# Tuning a minibinder against a Scalindua periplasmic heavy metal sensor

Let's begin with one target phenylalanine, which lay against a proline, a tryptophan and a phenylalanine of a 78-residue minibinder. It belonged to a periplasmic heavy metal sensor from Scalindua.

The target: MSARLKQVLYSVGIVGAMLLTSNVYSQPKGNNTNRHDQMREEMKAKMQEVFKQLDLSPEQEEQLQAHRKNHRGQTGEFREILKAKRETLKNELQKEELNMEEIYKIHNELKGLHSKKADHRLEGILEVRKILTAEQFRKFCELRKEMRSMKRKGKRKEFY

The starting binder: SDYEFDDDAQDVFNDMVDEVEERIADGEDPEEVVMQGFSDFFDYLEANYTPEEYARFAEITYAYLALMMPWLDFMGVP

Computed backbone of the complex, before any changes:
Amino acid sequence: MSARLKQVLYSVGIVGAMLLTSNVYSQPKGNNTNRHDQMREEMKAKMQEVFKQLDLSPEQEEQLQAHRKNHRGQTGEFREILKAKRETLKNELQKEELNMEEIYKIHNELKGLHSKKADHRLEGILEVRKILTAEQFRKFCELRKEMRSMKRKGKRKEFY
Amino acid sequence: SDYEFDDDAQDVFNDMVDEVEERIADGEDPEEVVMQGFSDFFDYLEANYTPEEYARFAEITYAYLALMMPWLDFMGVP
């Protein structure tokens, strides 16, 4: 584990260590909605610690929250439209006699929606880049990269 | 050493993250998929480890979540 990954884990984990040793984690019987609510609260608290590590101003944090809300709503709309179109195509493919013209029409509509979704994703990323400095954005990418390495450790056992 | 999963927990964690990423790529709602997958992983930890081990592994798990969710929110990919 790299020294920087340990620093990230300690920074996020040290603040959360008192929360992890509290009754919240020593009482694992919070089933159903309590578990999810506790997870959301902990994620929110730790996300704020990440933002402090990136040295974000209160103004930048406010702008990011407004962006998240708007972008998530638009992404959800794409997801619902794509879901409905995929279901319609699936139903056409299950018919005893295929209407090839309708099948290709739906397919082309899906391709257009995927293209627009890709554009929407880039626009969302560019909005984050407007809010963050280049240095803050690079730091965010580095933290994500270091954190992802944690997933891959178990795959390097005695295979070779 | 103290800030790592053991091999069994690491394997279960990797499988859970892989499934979460696959479901997000398939178009499911990222927040719902992440919350369910990680909740299931916490259930696994609770069932298979002592409270002390659970606390240590949960800390690692939340450190991962702390960057994963804002990354998904901002970048649109896992």
């Amino acid at each position: 584990m790299s020294a920087r990954l340990k620093q990230v884990l300690y920074s996020v984990g040290i603040v959360g260590a008192m929360l992890l040793t509290s009754n919240v984690y020593s009482q694992p019987k919070g089933n159903n909605t309590n578990r999810h609510d506790q997870m959301r609260e902990e994620m929110k608290a730790k996300m704020q610690e990440v933002f402090k590590q990136l040295d974000l101003s209160p103004e930048q944090e406010e702008q990011l929250q407004a962006h998240r809300k708007n972008h998530r709503g638009q992404t959800g709309e794409f997801r619902e439209i794509l879901k409905a179109k995929r279901e319609t195509l699936k139903n056409e493919l299950q018919k005893e006699e295929l209407n090839m013209e309708e099948i290709y029409k739906i397919h082309n509509e899906l391709k257009g929606l995927h293209s627009k979704k890709a554009d929407h994703r880039l626009e969302g990323i560019l909005e984050v880049r407007k809010i963050l400095t280049a240095e803050q954005f690079r730091k965010f990418c580095e933290l994500r990269k270091e954190m992802r390495s944690m997933k891959r450790k178990g795959k390097r056992k005695e295979f070779y | 050493s103290d800030y790592e999963f053991d091999d069994d927990a690491q394997d279960v964690f990797n499988d859970m993250v892989d499934e979460v990423e696959e479901r997000i790529a398939d178009g499911e709602d990222p927040e719902e998929v992440v919350m369910q997958g990680f909740s299931d992983f916490f259930d696994y930890l609770e069932a298979n480890y002592t409270p002390e081990e659970y606390a240590r592994f949960a800390e690692i798990t939340y450190a991962y979540l702390a960057l994963m969710m804002p990354w998904l929110d901002f970048m649109g990919v896992p």

That residue was F140, part of a hydrophobic surface bordered by arginines and lysines. Every structure and outcome here was computed, with no binding measurement behind it. Each trial modified the best design so far, which I'll call the reference, and only improvements were carried forward.

## Trial 1: W71S

W71, on the binder's third helix, rested against target F140, C141 and R144. Serine was predicted to destabilize the complex severely. No reliable pose emerged, suggesting that this design depended on the large ring's packing.

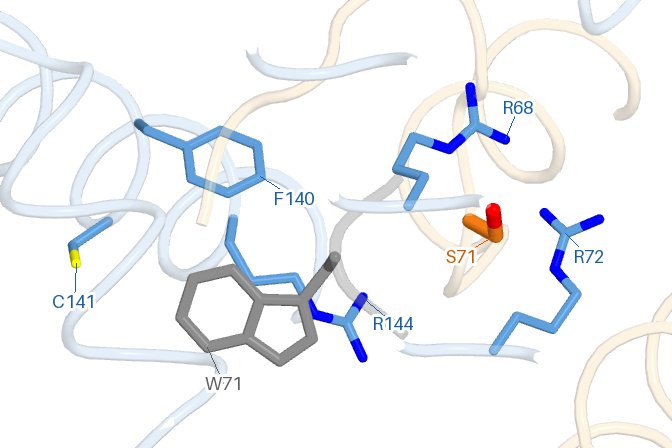
W71S overlaid on the earlier pose, with the old side chain gray, the new one orange, and target residues including F140, C141 and R144 blue. Dashes in these pictures mark polar contacts in a single prediction; the text counts only contacts that most of the models share.

## Trial 2: P70I/D73N

On the same helix, P70 touched target M47 and F140, while D73 formed salt bridges with R68 and R72. The predicted interface with P70I/D73N was better, and this became the reference.

Isoleucine added target V50, while asparagine stayed against R68 without the bridges. Replacing proline may have improved both helix and packing, but neither mutation was tested alone.

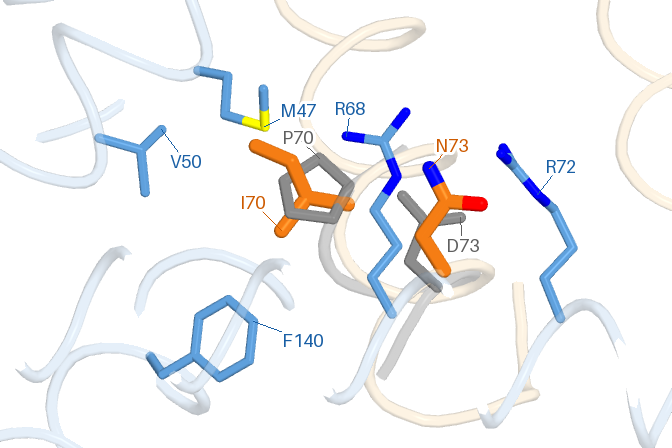
P70I/D73N with target M47, V50, R68, R72 and F140.

## Trial 3: D43L/A63D

D43, on the second helix, paired with target R35; A63, on the third, grazed V15, L19 and K46. With D43L/A63D, predicted affinity held. Leucine leaned on R35 and the new aspartate paired with K46, so one salt bridge perhaps replaced another.

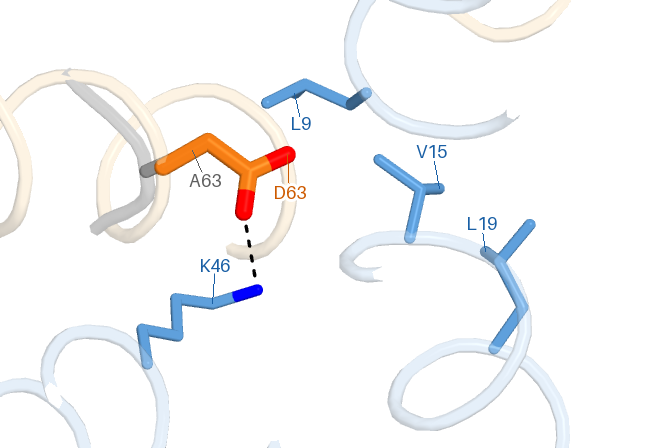
A63D with target L9, V15, L19 and K46.

## Trial 4: A66G

Binder A66 sat against target K46. Basically, glycine left modelled binding where it was. It only brushed M43 and K46, but binder I70 now reached K46, possibly compensating for the missing methyl.

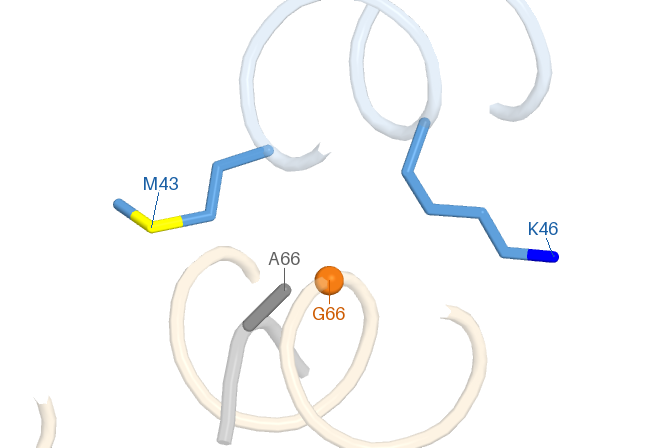
A66G with target M43 and K46.

## Trial 5: D43Q

Next, glutamine replaced binder D43, the charged partner of target R35. The prediction flagged little change in affinity. Q43 hydrogen-bonded to target N32, and the bridge again looked dispensable, perhaps because binder E46 also paired with R35.

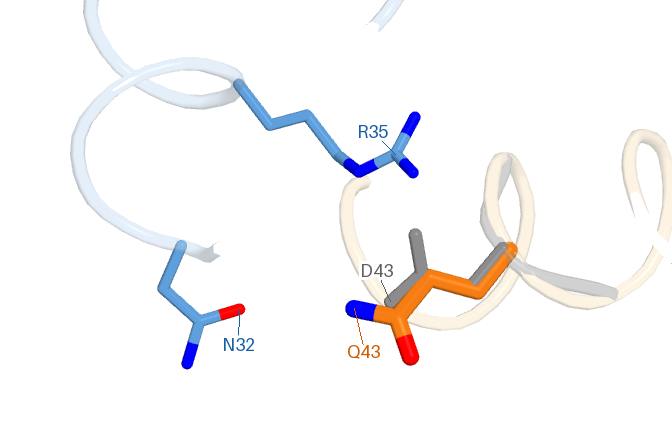
D43Q with target N32 and R35.

## Trial 6: N14H

On the first helix, N14 touched target K151 and hydrogen-bonded to its backbone. Histidine destabilized the modelled complex. It lay against M150 and K151 without that bond, and binder Q10 lost its bond to the M150 backbone. The added packing apparently could not replace them.

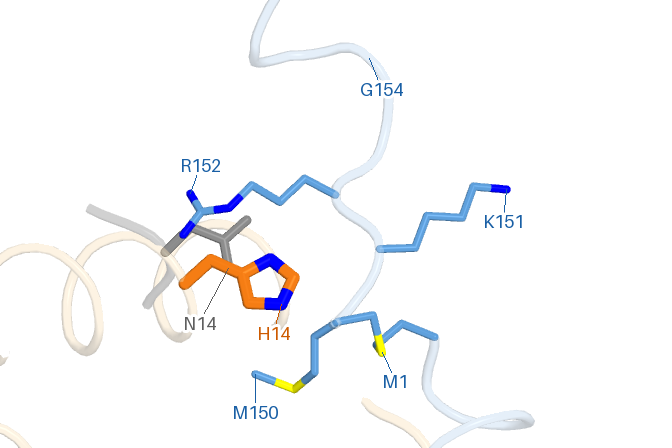
N14H with target M150, K151, R152 and G154.

## Trial 7: E21N/L65S

First-helix E21 paired with target R148, and third-helix L65 touched M39 and M43. With E21N/L65S, the predicted interface was far worse than the reference's.

Asparagine found no lasting partner, serine scarcely reached M43, and the first helix's contacts rearranged. Losing the charge pair, the hydrophobic cover or both could have been responsible.

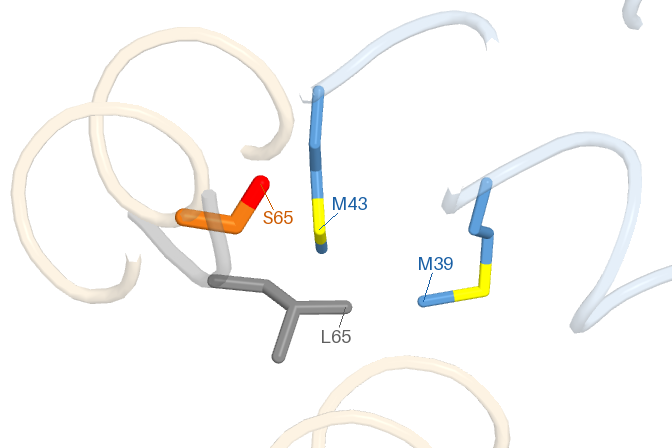
L65S with target M39 and M43.

## Trial 8: Q36E/E59D

Second-helix Q36 skimmed target H36, while third-helix E59 hydrogen-bonded to S22. After Q36E/E59D, computed affinity stayed about level. E36 remained marginal, and D59 exchanged S22 for contact with target G13 and a salt bridge to K46, plausibly an even trade.

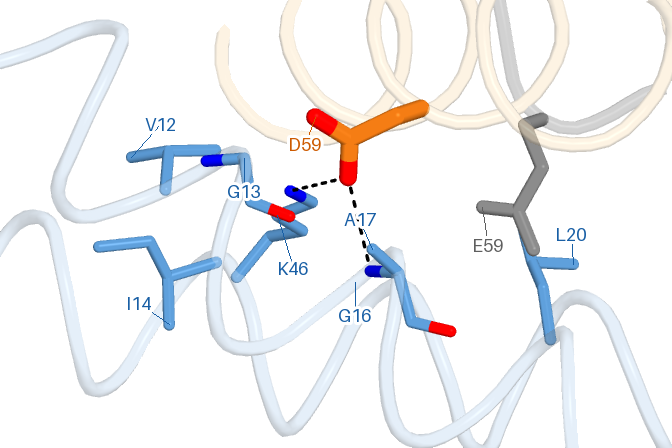
E59D with nearby target residues, including G13 and K46.

## Trial 9: M75F

Late in the third helix, M75 contacted target I125, V128, F137 and F140. Phenylalanine pushed predicted binding neither up nor down. It retained all but F137, suggesting that either hydrophobic side chain could cover this patch.

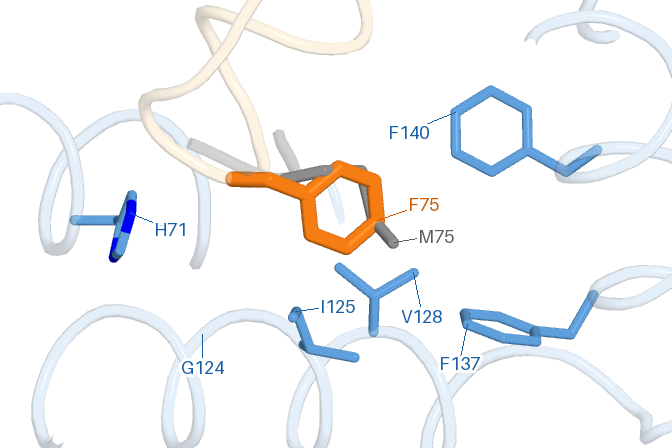
M75F with target I125, V128, F137 and F140.

## Trial 10: P78M

The binder's terminal P78 hydrogen-bonded through its backbone to target R144. Methionine was flagged as a predicted affinity loss. The bond disappeared, leaving only a glancing contact; proline's rigidity may have held the tail in place.

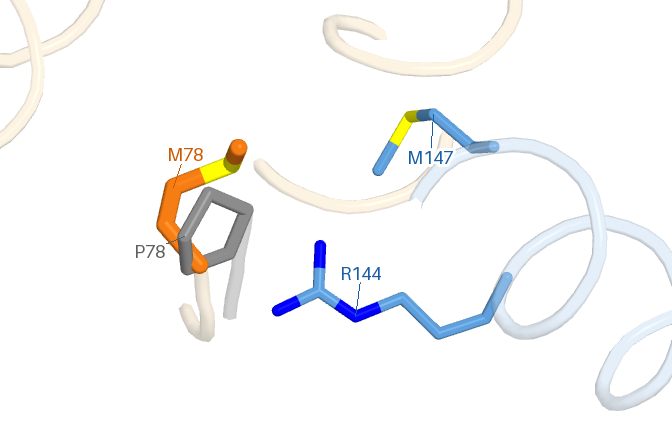
P78M with target R144 and M147.

## Trial 11: Y62P

Y62, midway along the third helix, lay across target M39 and E42. Proline was predicted to destabilize the complex greatly. The binder could not be placed reliably, probably because proline both removed the aromatic ring and disrupted helical hydrogen bonding.

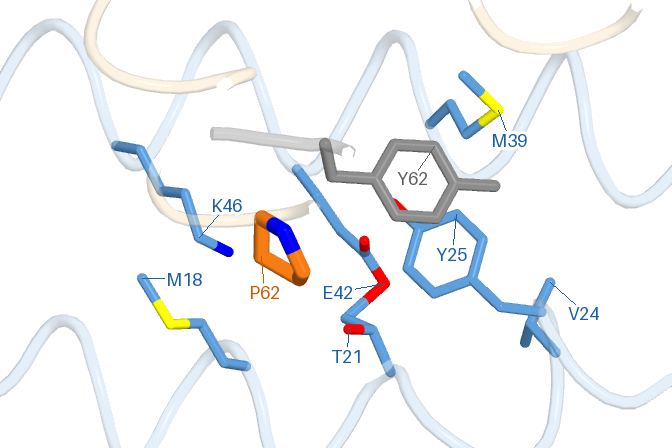
Y62P with nearby target residues, including M39, E42 and K46.

## Trial 12: F74W

Binder F74 touched target F51, L64 and R68, and its backbone bonded to H67. Tryptophan gave a better predicted interface and entered the reference.

It kept F51, L64 and the H67 bond, left R68, and added L54, L56, V128 and F140. The larger ring seemed to fill this hydrophobic pocket more completely. Meanwhile, binder W71 lost touch with target C141.

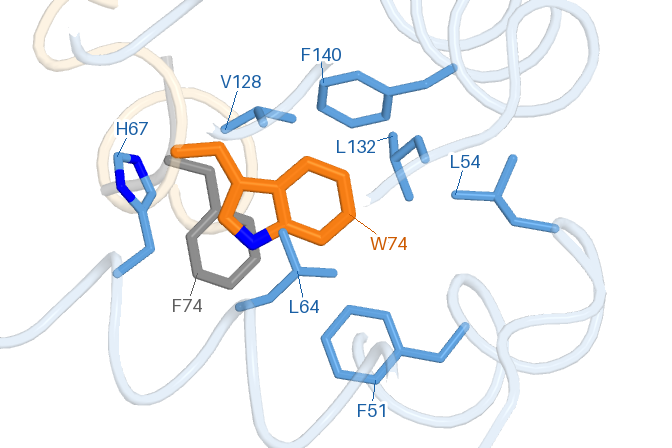
F74W with target F51, L54, L64, H67, V128, L132 and F140.

## Trial 13: A66L/V77E

Binder A66 now touched target K46 and M47, while V77, in the tail, touched R121. As a result of A66L/V77E, predicted affinity fell sharply.

Leucine kept M47, and glutamate bonded to target H71 and R121, but the pose shifted, breaking the bridges from binder D29 and E31 to target R79 and R72. Crowding by leucine was a plausible cause, though it was not isolated.

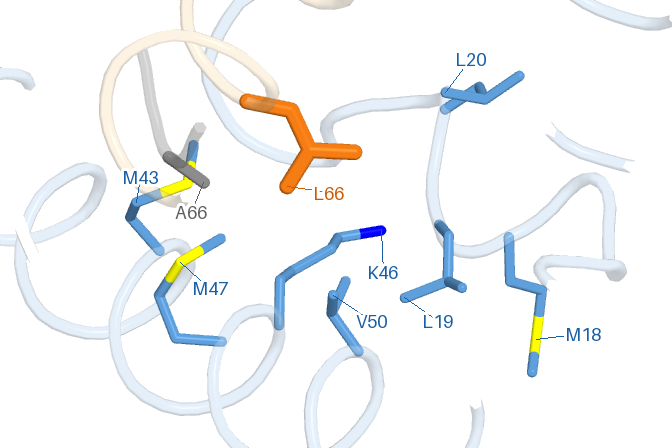
A66L with nearby target residues, including M43, K46, M47 and V50.

## Trial 14: E46D

Second-helix E46 formed a salt bridge with target R35. Basically, shortening it to aspartate left expected binding unmoved. It kept R35 and added a bridge and a backbone hydrogen bond to K29, on a target loop perhaps too mobile to reward them.

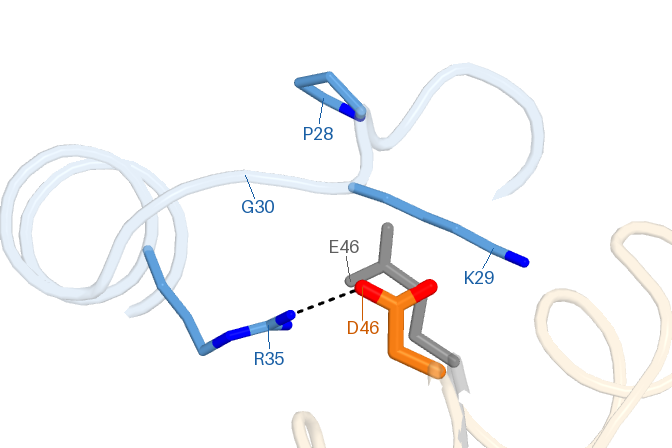
E46D with target P28, K29, G30 and R35.

## Trial 15: Y62S

Binder Y62 by now spanned target M39, E42 and K46. The prediction for serine signalled a loss of affinity. Only the K46 contact survived. Together with the proline result, this suggested that the ring's packing mattered in its own right.

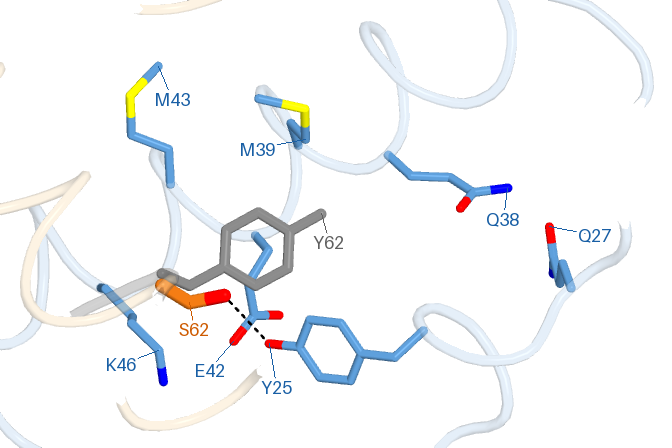
Y62S with nearby target residues, including M39, E42 and K46.

## Trial 16: W71S

Binder W71 still rested on target F140 and R144. Serine was predicted to stabilize the complex, and the variant became the reference.

S71 hydrogen-bonded to R144, and binder E31 gained a bridge to target R68. Why had the same mutation been so costly at first? Binder I70 and W74 now covered F140 and its neighbours, probably freeing position 71 for a polar role.

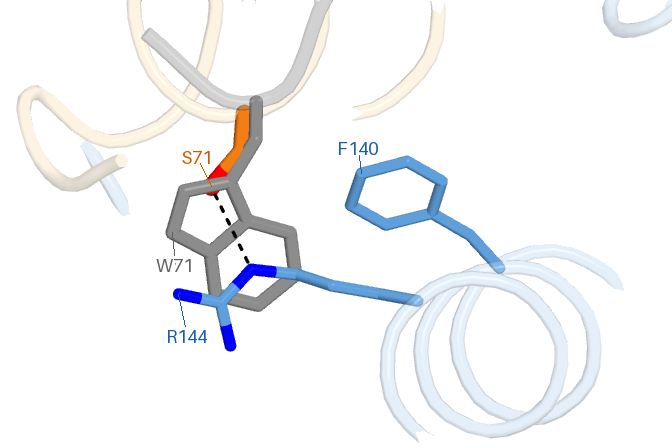
W71S with target F140 and R144.

## Trial 17: M75F

In this reference, binder M75 met target I125, F137 and F140. With phenylalanine, the predicted interface was about equal. The ring added V128 without evident benefit, so methionine presumably sufficed.

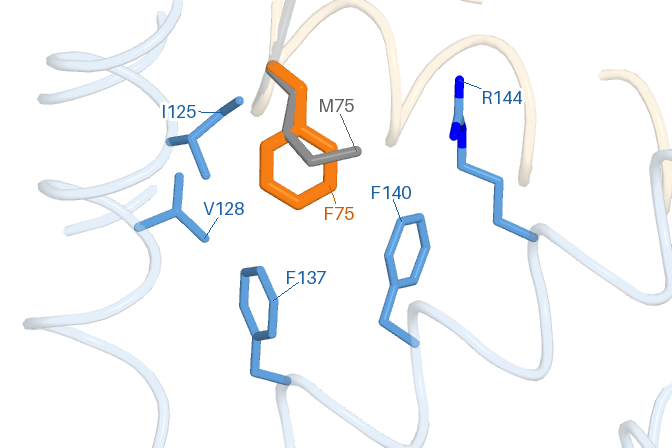
M75F with target I125, V128, F137, F140 and R144.

## Trial 18: E28S

E28, in the loop after the binder's first helix, hardly reached target R79. With serine, computed affinity held steady. The contact stayed faint, suggesting that this charge had contributed little.

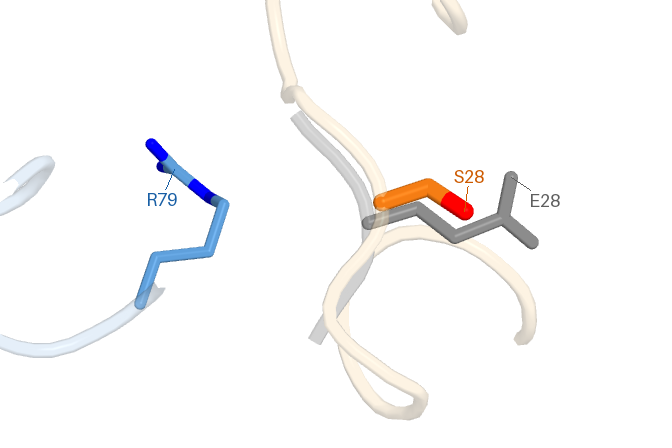
E28S with target R79.

## What the predictions favored

The best design came from trial 16 and carried P70I/W71S/D73N/F74W. It was predicted to bind far better than the start, with a confidently modelled interface.

Its sequence: SDYEFDDDAQDVFNDMVDEVEERIADGEDPEEVVMQGFSDFFDYLEANYTPEEYARFAEITYAYLALMMISLNWMGVP

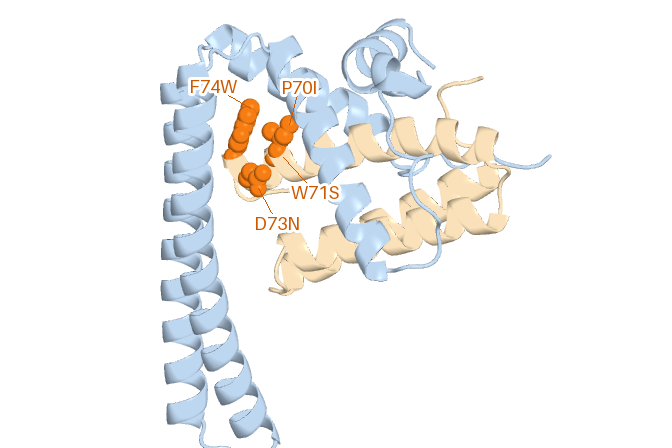
The final complex, target pale blue and binder pale orange, with side chains that differ from the start as orange spheres.

The predictions favored a hydrophobic face on the binder's third helix: tryptophan at 74 in the target pocket around F51 and F140, methionine or phenylalanine at 75, and tyrosine at 62. Isoleucine at 70 and asparagine at 73 were favored as a pair. Serine at 71 helped only in the design that already carried I70, N73 and W74.

Around that core, they favored keeping binder N14 and P78, whereas the changes tried at 28, 36, 43, 46, 59 and 63 made little difference, even with new salt bridges. Position 66 tolerated the small alanine or glycine. The changes to avoid, by these predictions, were proline or serine at 62, the pairs E21N/L65S and A66L/V77E, and removing a large hydrophobic anchor before its neighbours could take over.